# Side-chain swaps in a nanobody designed against XisI

The target is the bacterial XisI protein: MDTLTNYRQIIEKILKEYAALPYAYGELERELIIDKSENSYLLLTIGWENKQRVHGCLIHIDIINNQVWIQRDGTEDGITNELVNAGIPKNQIVLAFHPVNVRKHTEYAIGV

The starting nanobody, numbered sequentially like the target: QVQLQESGGGLVQPGGSLRLSCAASGFSIDDVMLSWVRQAPGEGREWVSSIFSFTGRKFYAKSVKGRFTIARDNVKNTLYLLMDSLKSDDTAVYYCAKIDYVDSKYEWSWGQGTQVTVSS

A model of the two together, with the target as the first chain:
Amino acid sequence: MDTLTNYRQIIEKILKEYAALPYAYGELERELIIDKSENSYLLLTIGWENKQRVHGCLIHIDIINNQVWIQRDGTEDGITNELVNAGIPKNQIVLAFHPVNVRKHTEYAIGV
Amino acid sequence: QVQLQESGGGLVQPGGSLRLSCAASGFSIDDVMLSWVRQAPGEGREWVSSIFSFTGRKFYAKSVKGRFTIARDNVKNTLYLLMDSLKSDDTAVYYCAKIDYVDSKYEWSWGQGTQVTVSS
């Protein structure tokens, strides 16, 4: 199994666990969207809460230039450690929700 | 063959404590998300707690947070639910469950359940 296939499997498994988690009451559900190239992964929260429409992205991960780019992480404790513990090296993860000058001071990749 | 067997339920007074066990066979409890779900008489199921694969990150329903603790023992291949400060509203059959992803679908596997009754 090549490295990118392994990353894709890890990302999909973790996102499916978040999607299966019935965390809140109400008319909310999670929808995992994976593009045809398997390079973009979006976990959406969709529904209604107190008569207000809820539609938002909880987690957005891209594979860009063989690196795992975390574009959005709305989880309470962050998804990054889960990806690392599952076997994605820190130097292959880009915290894309931070500007480049912040990324320079982490163990994670700056992005190319 | 995947099997889940719950035990440890019983009758307890309000404010009391119980520890539920779920013995797993046919898979390693580290490899999958495991959950506790309960069902009170005449009601649908209610999610209680989950523990993720890999990291073991724990999640709780608002109604039990701070009172219940999910845990696993990899040596015994057993999932636990430690219940403290029990209330009458906690009376239910408690089930251990795992989720598999098969052909882009969630498949749930359940145990037989264990009865918890909280009454004065």
């Amino acid at each position: 199994m090549d490295t990118l296939t392994n990353y894709r499997q890890i990302i999909e498994k973790i996102l499916k666990e978040y999607a299966a988690l019935p965390y809140a009451y109400g008319e909310l559900e999670r929808e995992l969207i994976i593009d045809k190239s398997e390079n973009s992964y979006l976990l959406l929260t969709i529904g209604w809460e107190n008569k207000q429409r809820v539609h938002g992205c909880l987690i957005h991960i891209d594979i860009i230039n063989n690196q795992v780019w975390i574009q959005r992480d709305g989880t309470e404790d962050g998804i990054t450690n889960e990806l690392v513990n599952a076997g994605i090296p820190k130097n292959q993860i880009v915290l894309a929700f931070h500007p480049v000058n912040v990324r320079k001071h982490t163990e994670y990749a700056i992005g190319v | 063959q995947v099997q889940l067997q719950e035990s440890g339920g019983g009758l307890v007074q309000p404010g009391g404590s119980l520890r539920l066990s779920c013995a797993a066979s046919g898979f390693s409890i580290d490899d999958v998300m495991l959950s506790w779900v309960r069902q009170a008489p005449g009601e649908g199921r209610e999610w209680v707690s989950s523990i993720f694969s890999f990291t073991g990150r724990k999640f709780y329903a608002k109604s039990v947070k701070g009172r219940f603790t999910i845990a696993r023992d990899n040596v015994k291949n057993t999932l636990y639910l430690l219940m403290d400060s029990l209330k009458s509203d906690d009376t239910a059959v408690y089930y251990c469950a795992k989720i598999d992803y098969v052909d882009s679908k969630y498949e749930w596997s359940w145990g037989q359940g264990t009865q918890v009754t909280v009454s004065s």

All structures and outcomes here are computed rather than measured, so real binding may differ.

## Arg57→Lys + Asp100→Asn + Tyr106→His

Binder Arg57 hydrogen-bonds to target Tyr18 and the Gly78 backbone and forms a salt bridge with Glu82. In CDR3, binder Asp100 has no steady partner, while Tyr106 hydrogen-bonds to the target's Lys16 backbone and rests on Ala20. What do three conservative swaps do?

Result: The mutant is computed to be favorable and becomes the parent sequence. Lys57 gives up arginine's hydrogen bonds and moves the salt bridge to target Asp77, still touching Glu82. His106 keeps only the Ala20 contact, and Asn100 stays unengaged. Binder Phe59 gains target Tyr18, while binder Phe52 loses target Leu21 and Glu82. The new charge pairing may help, but the contacts do not clearly explain the gain.

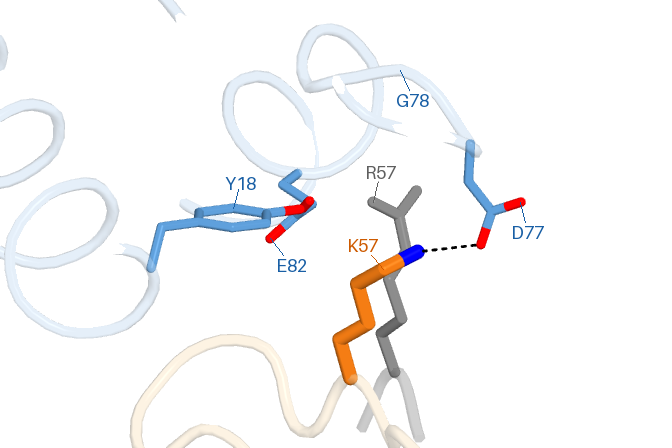
Arg57→Lys near target Tyr18, Asp77 and Glu82, with the old side chain gray, the new one orange and target residues blue. The close-ups each come from a single predicted structure, whose polar contacts are dashed; only those that persist from model to model count as bonds in the text.

## Val32→Ala + Phe52→Tyr + Ser53→Asp

These binder positions surround target Glu17: Val32 grazes it, Ser53 hydrogen-bonds to it, and Phe52 lies against it and neighboring Tyr18. How does a more polar set fare?

Result: It is computed to be strongly unfavorable, with no reliable placement on the target. Asp53 may repel the like-charged Glu17, though the other swaps could contribute.

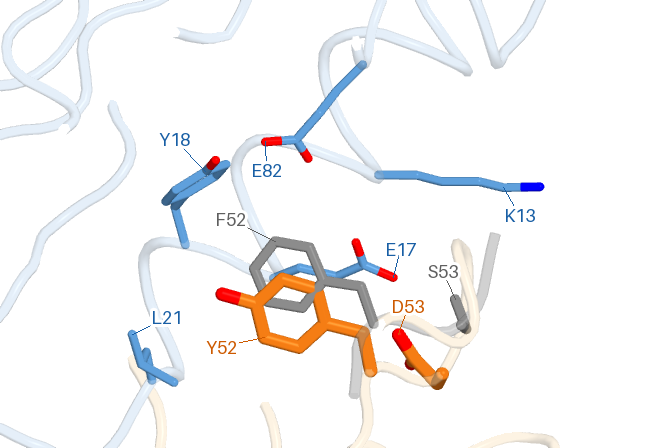
Phe52→Tyr and Ser53→Asp near target Glu17 and Tyr18.

## Val32→Leu + Phe52→Ile + Phe54→Tyr

Binder Val32 brushes target Glu17, Phe52 covers target Glu17 and Tyr18, and Phe54 spans the target's helical Lys13 and Ala86. What comes of reshaping all three?

Result: The change is computed to be unfavorable. Leu32 remains peripheral and Tyr54 adds target Ile14, but Ile52 loses Tyr18. Binder Thr55 gains target Asn85 as binder Lys57 leaves target Glu82. Isoleucine probably covers this surface less well than a flat ring.

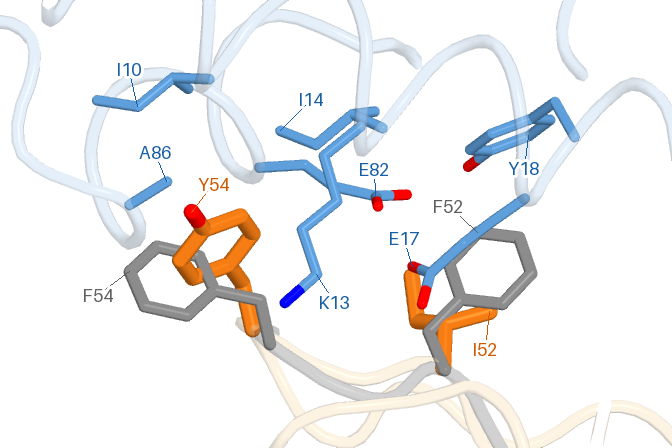
Phe54→Tyr and Phe52→Ile near target Lys13, Ile14, Glu17 and Tyr18.

## Met33→Gly + Phe52→Lys + Phe59→Leu

Binder Met33 rests on target Glu17, Ala20 and Leu21, while Phe52 and Phe59 share target Tyr18 and reach Glu17 and Leu21 respectively. What if this cluster is replaced?

Result: The computed effect is strongly unfavorable, and no dependable complex emerges. Removing a side chain and two rings while adding a charge likely dismantles the nonpolar patch.

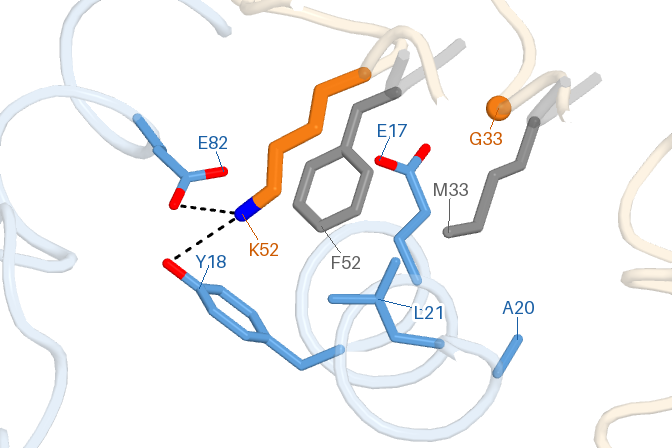
Phe52→Lys and Met33→Gly near target Glu17, Tyr18, Ala20 and Leu21.

## Phe52→Arg + Ser53→Tyr + Thr55→Tyr + Tyr101→Asn

In the binder's CDR2, Phe52 and Ser53 meet target Glu17, and Thr55 meets target Ile14 and Glu82. In CDR3, Tyr101 leans on target Lys16. What follows from enlarging the first three and shrinking the fourth?

Result: This combination is computed to be highly unfavorable and cannot be positioned with confidence. Crowding against the target helix is a plausible cause.

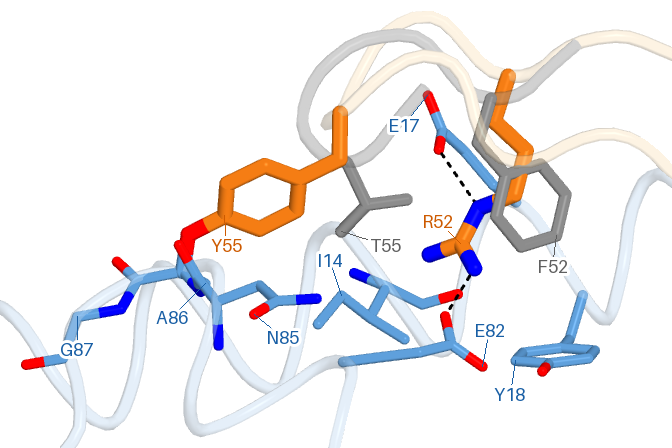
Phe52→Arg and Thr55→Tyr near target Ile14, Glu17, Tyr18 and Glu82.

## Phe52→Thr + Phe59→Ile + Ile99→Val

The binder's Phe52 and Phe59 together cover target Glu17, Tyr18 and Leu21, and its Ile99 just reaches target Ala20. How do smaller, branched side chains compare?

Result: They are computed to be unfavorable. Thr52 only skims target Glu17 and Glu82, Ile59 keeps Leu21 but loses Tyr18, and Val99 stays marginal. A new hydrogen bond from binder Lys57 to Tyr18 apparently cannot repay the lost ring packing.

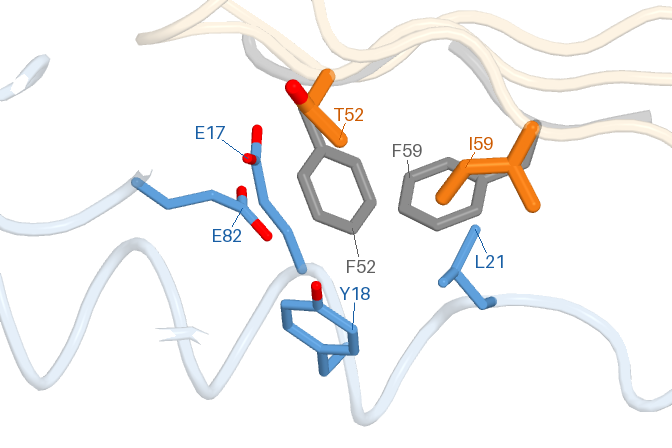
Phe52→Thr and Phe59→Ile near target Glu17, Tyr18 and Leu21.

## Ser53→Arg + Phe54→Ile + Thr55→Ile + Tyr101→His

Binder Ser53 hydrogen-bonds to target Glu17, Phe54 and Thr55 cover target Lys13, Ile14, Glu82 and Ala86, and Tyr101 meets target Lys16. What happens when these change and binder Phe52 stays?

Result: The mutant is computed to be strongly unfavorable. Arg53 keeps only the backbone bond to Glu17, and His101 disengages. Ile54 trades Ala86 for packing and a backbone bond with Glu17, while Ile55 trades Ile14 for target Asn85. Binder Phe52 gains target Leu21, and binder Lys65 pairs with target Glu76, but losing two large rings may outweigh these additions.

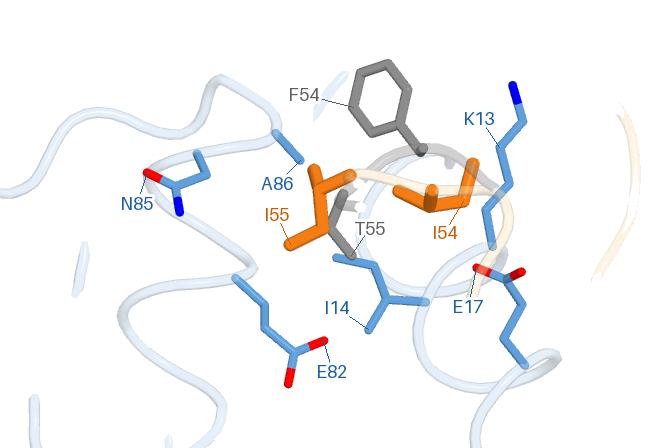
Phe54→Ile and Thr55→Ile near target Lys13, Glu17, Glu82 and Asn85.

## Met33→Ile + Phe52→His + His106→Thr

Binder Met33 and His106 both touch target Ala20, and Met33 shares target Glu17 with Phe52. How does the site take two branched residues and a smaller, polar ring?

Result: The swaps are computed to be very unfavorable, leaving the binding geometry uncertain. Histidine may be too polar to replace phenylalanine, although its effect is not isolated.

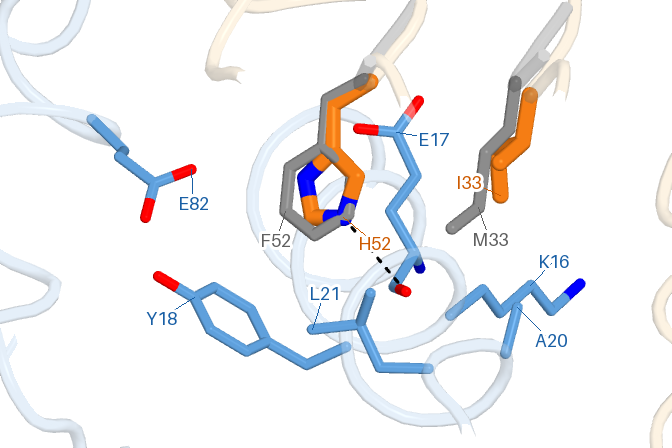
Phe52→His and Met33→Ile near target Glu17, Tyr18 and Ala20.

## Phe52→Ile + Ser53→Gly + Phe54→Leu + Ile99→Trp

Binder residues 52 to 54 contact target Lys13, Glu17, Tyr18 and Ala86, whereas binder Ile99 lightly touches target Ala20. What if aromatic bulk moves from CDR2 to CDR3?

Result: The move is computed to be strongly unfavorable, with no trustworthy arrangement of the pair. Losing both rings probably weakens packing, and tryptophan may not fit.

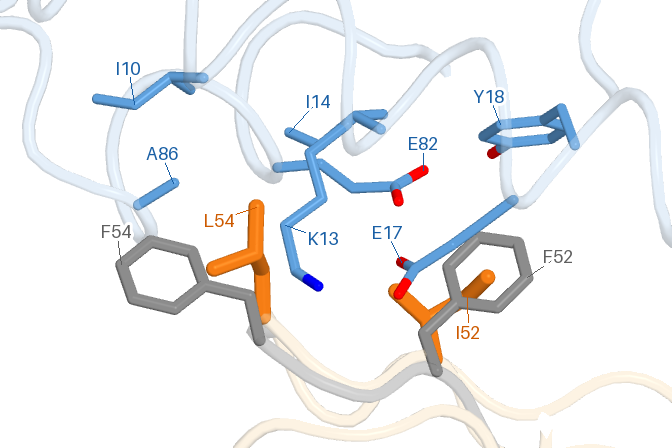
Phe54→Leu and Phe52→Ile near target Lys13, Glu17, Tyr18 and Ala86.

## Ser50→Thr + Phe52→Tyr + Phe54→Gly + Tyr101→Arg

Binder Ser50 skims the target loop at Leu21 and Pro22. The binder's Phe52, Phe54 and Tyr101 line the target helix, including Glu17, Lys13 and Lys16 respectively. What does replacing all four do?

Result: The outcome is computed to be highly unfavorable, and the complex is poorly defined. Gly54 offers no side chain for packing, and Arg101 may repel Lys16.

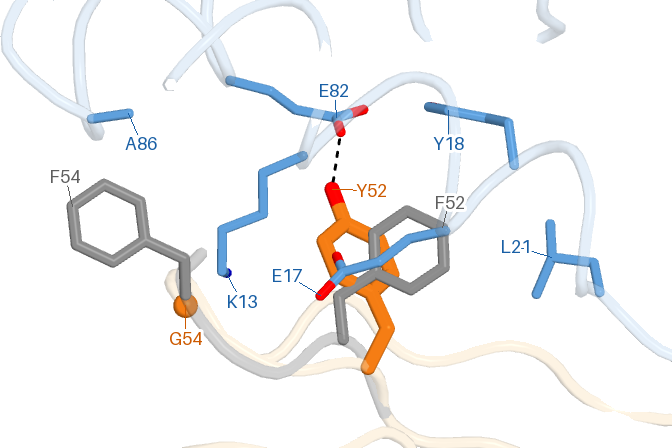
Phe52→Tyr and Phe54→Gly near target Lys13, Glu17, Tyr18 and Ala86.

## Val32→Ala + Ser50→Pro + Phe52→Tyr

Binder Val32 and Ser50 make glancing contacts with target Glu17 and with Leu21 and Pro22, while binder Phe52 presses on target Glu17 and Tyr18. How does tyrosine fare alongside alanine and proline?

Result: This mutant is also computed to be strongly unfavorable and lacks a credible placement. Proline may distort the binder's backbone, but all three Tyr52 mutants fare alike, suggesting that the added hydroxyl fits poorly.

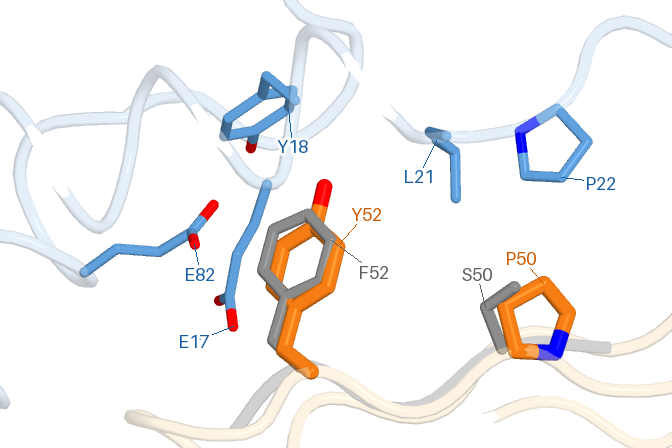
Phe52→Tyr and Ser50→Pro near target Glu17, Tyr18, Leu21 and Pro22.

## Ser53→Asn + Phe54→Gln + Phe59→Arg

Binder Ser53 bonds to target Glu17, Phe54 touches target Lys13 and Ala86, and Phe59 covers target Tyr18 and Leu21. What do two amides and a positive charge do here?

Result: They are computed to be very unfavorable. Asn53 retains only the backbone bond. Gln54 gains target Ile14 and a backbone bond to Glu17 but loses Ala86, and Arg59 loses Tyr18. Although binder Phe52 picks up Leu21, flexible polar chains seem poor substitutes for the rings.

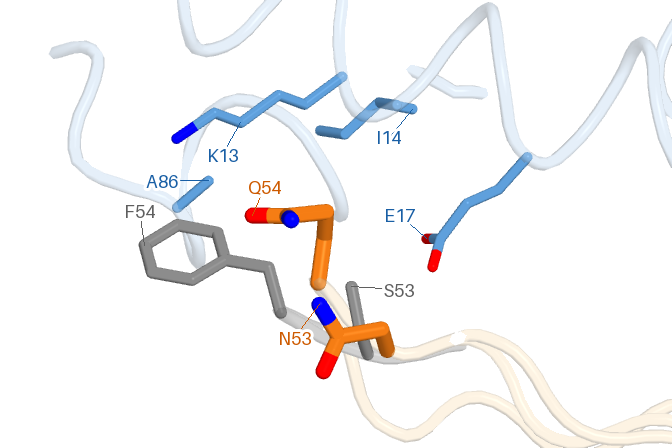
Phe54→Gln and Ser53→Asn near target Lys13, Ile14 and Glu17.

## Ile99→Ala + Tyr101→Phe + Trp108→Phe

In the binder's CDR3, Ile99 and Trp108 graze target Ala20, and Tyr101 lies against target Lys16. Does trimming them matter?

Result: The effect is computed to be about neutral, so the parent sequence stays. Ala99 loses contact, Phe108 still grazes Ala20, and Phe101 spreads across target Lys16, Glu17 and Ala20. The trimmed atoms may contribute little, or small gains and losses may cancel.

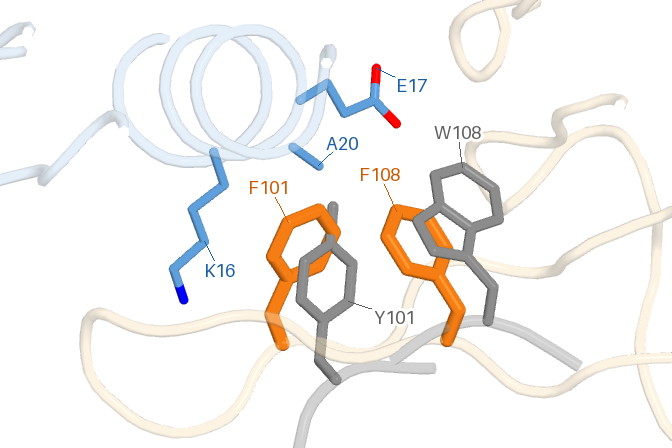
Tyr101→Phe and Trp108→Phe near target Lys16, Glu17 and Ala20.

## Val32→Lys + Phe52→Asn + Thr55→Ile + Trp108→Met

Binder Val32 and Trp108 brush target Glu17 and Ala20. More firmly, binder Phe52 meets target Glu17 and Tyr18, and Thr55 meets target Ile14 and Glu82. What if edge and center change together?

Result: The computed outcome is strongly unfavorable, without a reliable bound structure. Small, polar Asn52 is a likely contributor, consistent with the other replacements of that ring.

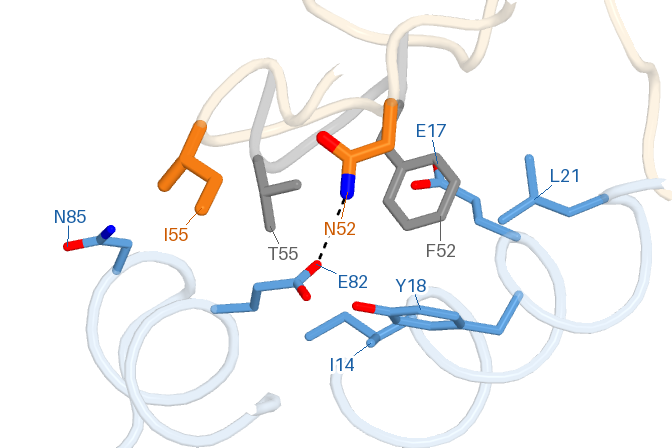
Phe52→Asn and Thr55→Ile near target Ile14, Glu17, Tyr18 and Glu82.

## Ser50→Thr + Phe54→Gly + Phe59→Asp

Binder Ser50 just reaches target Leu21 and Pro22, Phe54 rests on target Lys13 and Ala86, and Phe59 on target Tyr18 and Leu21. How does the interface respond to swaps on either side of binder Phe52?

Result: The set is computed to be highly unfavorable. Gly54 disengages, Asp59 shifts to target Tyr23, and Thr50 settles against Leu21. Binder Trp47, Phe52 and Trp108 gain target Tyr23, Leu21 and Pro22 respectively. These loop contacts apparently cannot replace packing on the helices.

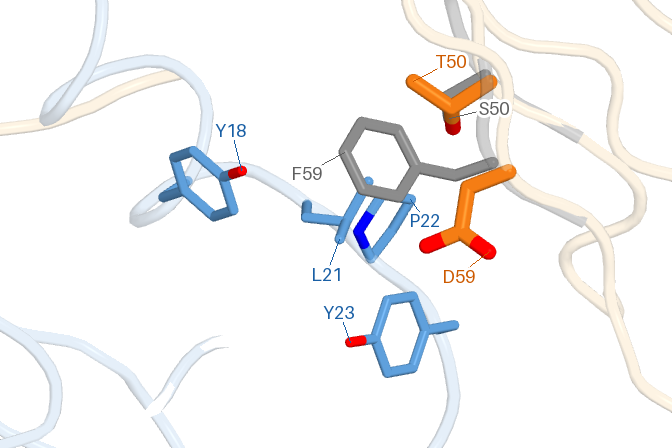
Phe59→Asp and Ser50→Thr near target Tyr18, Leu21, Pro22 and Tyr23.

## Val32→Ala + Met33→Phe + His106→Tyr

Binder Val32 skims target Glu17, Met33 covers target Glu17, Ala20 and Leu21, and binder His106 shares Ala20. What do a smaller residue at 32 and larger ones at 33 and 106 bring?

Result: The mutant is computed to be unfavorable. Ala32 loses contact, Phe33 keeps methionine's partners, and Tyr106 regains its bond to the target's Lys16 backbone and adds Ala19. These contacts do not explain the decline.

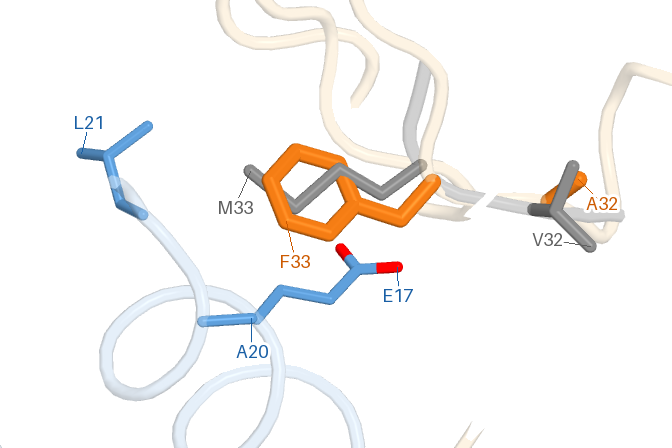
Met33→Phe and Val32→Ala near target Glu17, Ala20 and Leu21.

## Asp30→Gly + Ser53→Gly + Lys58→Ile

Binder Asp30 and Lys58 have no steady target partner, while Ser53 bonds to target Glu17 through both backbone and side chain. What does removing two charges and a hydroxyl do?

Result: It is computed to be favorable, and all three swaps enter the parent sequence. Gly30 and Ile58 remain unengaged, and Gly53 keeps the backbone bond. Binder Phe54 adds its own backbone bond to Glu17, and binder Phe52 gains target Leu21. Glycine may let CDR2 settle closer when its rings are intact, as they are not in the earlier Gly53 mutant, but no single swap can be credited.

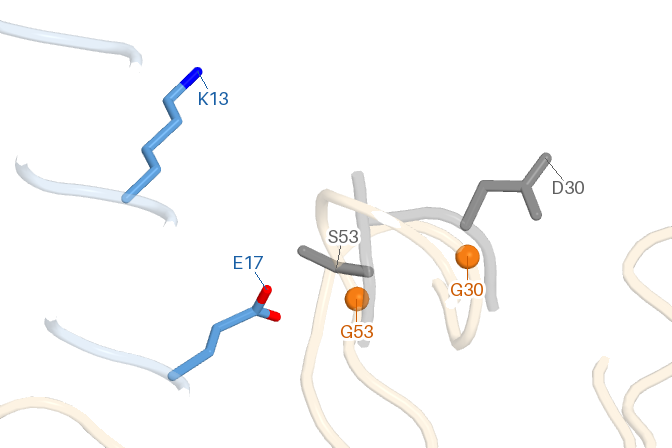
Ser53→Gly and Asp30→Gly near target Lys13 and Glu17.

## Met33→His + Ile99→Ala + Asp103→Gly + Ser104→Thr

Binder Met33 covers target Glu17, Ala20 and Leu21. In CDR3, Ile99 now rests on target Ala20, Asp103 grazes target Lys16, and Ser104 has no steady partner. How do these four swaps play out?

Result: Together they are computed to be favorable and are carried forward. His33 keeps Glu17 and Ala20 but loses Leu21, and Ala99 disengages. Gly103 forms a backbone hydrogen bond with Lys16. Thr104 reaches a target strand, bonding to the Leu32 backbone and nestling against Leu32 and Ile34. Threonine's hydroxyl and methyl suit that mixed surface, and the wider footprint plausibly explains the gain.

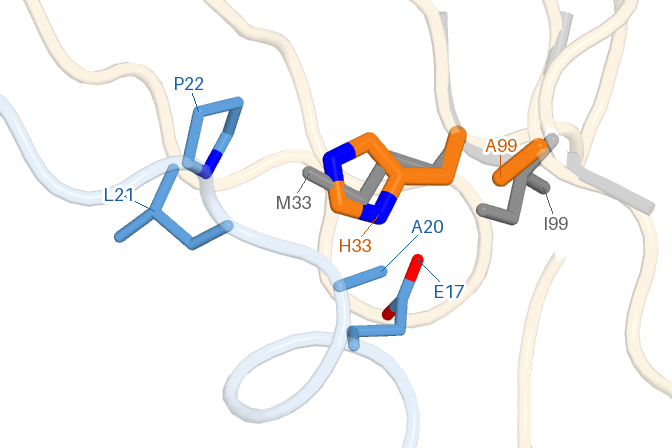
Met33→His and Ile99→Ala near target Glu17, Ala20 and Leu21.

## Phe52→Val + Phe54→Gln + Phe59→Arg + Gly103→Tyr

Binder Phe54 now touches target Ile10, Lys13, Ile14 and Ala86. Binder Phe52 and Phe59 share target Tyr18 and Leu21, and Gly103 bonds to target Lys16. What happens when they change within this wider interface?

Result: The mutant is computed to be strongly unfavorable, has no convincing placement and is not kept. Losing three rings probably removes the central packing, and tyrosine may disturb CDR3.

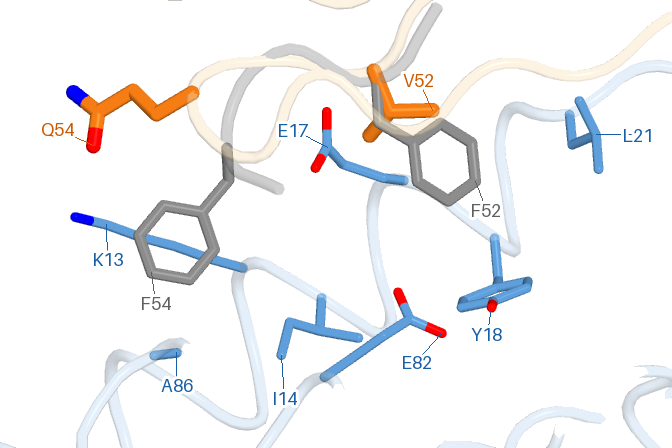
Phe54→Gln and Phe52→Val laid onto the parent sequence's pose, near target Lys13, Ile14, Glu17 and Tyr18.

## Which design comes out ahead?

The best design carries Asp30→Gly + Met33→His + Ser53→Gly + Arg57→Lys + Lys58→Ile + Ile99→Ala + Asp100→Asn + Asp103→Gly + Ser104→Thr + Tyr106→His. It is computed to be far more favorable than the start, with a confidently predicted interface.

Its sequence is: QVQLQESGGGLVQPGGSLRLSCAASGFSIGDVHLSWVRQAPGEGREWVSSIFGFTGKIFYAKSVKGRFTIARDNVKNTLYLLMDSLKSDDTAVYYCAKANYVGTKHEWSWGQGTQVTVSS

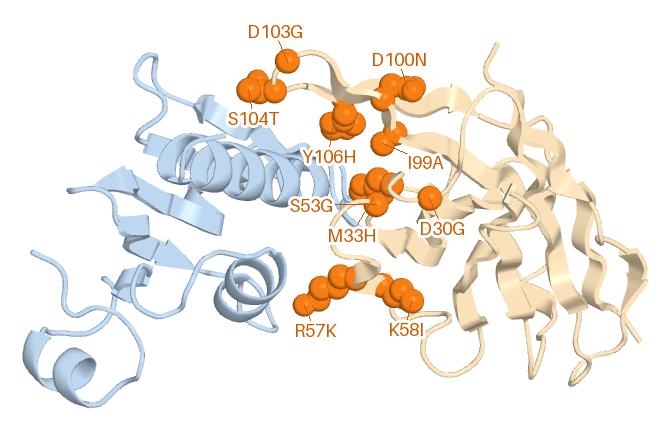
The whole final complex, with the target pale blue, the binder pale orange and side chains that differ from the start as orange spheres.

## What does XisI want from a binder?

The predictions favor phenylalanines at binder positions 52, 54 and 59. Phe52 and Phe59 cover target Tyr18 and Leu21, while Phe54 lies among target Ile10, Lys13, Ile14 and Ala86. Every mutant replacing any of them is computed to be unfavorable, and every mutant without a reliable placement lacks Phe52, though other swaps always come along.

Around these rings, the predictions favor a small binder residue at 53, with backbone bonds to target Glu17, and a lysine at 57 paired with target Asp77. Binder His33, Tyr101, His106 and Trp108 surround target Ala20, and framework Trp47 covers target Leu21 and Pro22. Glycine at 103 and threonine at 104 extend CDR3's contacts to target Lys16, Leu32 and Ile34.

The predictions argue against polar, charged or aliphatic replacements for the three phenylalanines, against even tyrosine at 52, and against bulky or acidic residues at 53.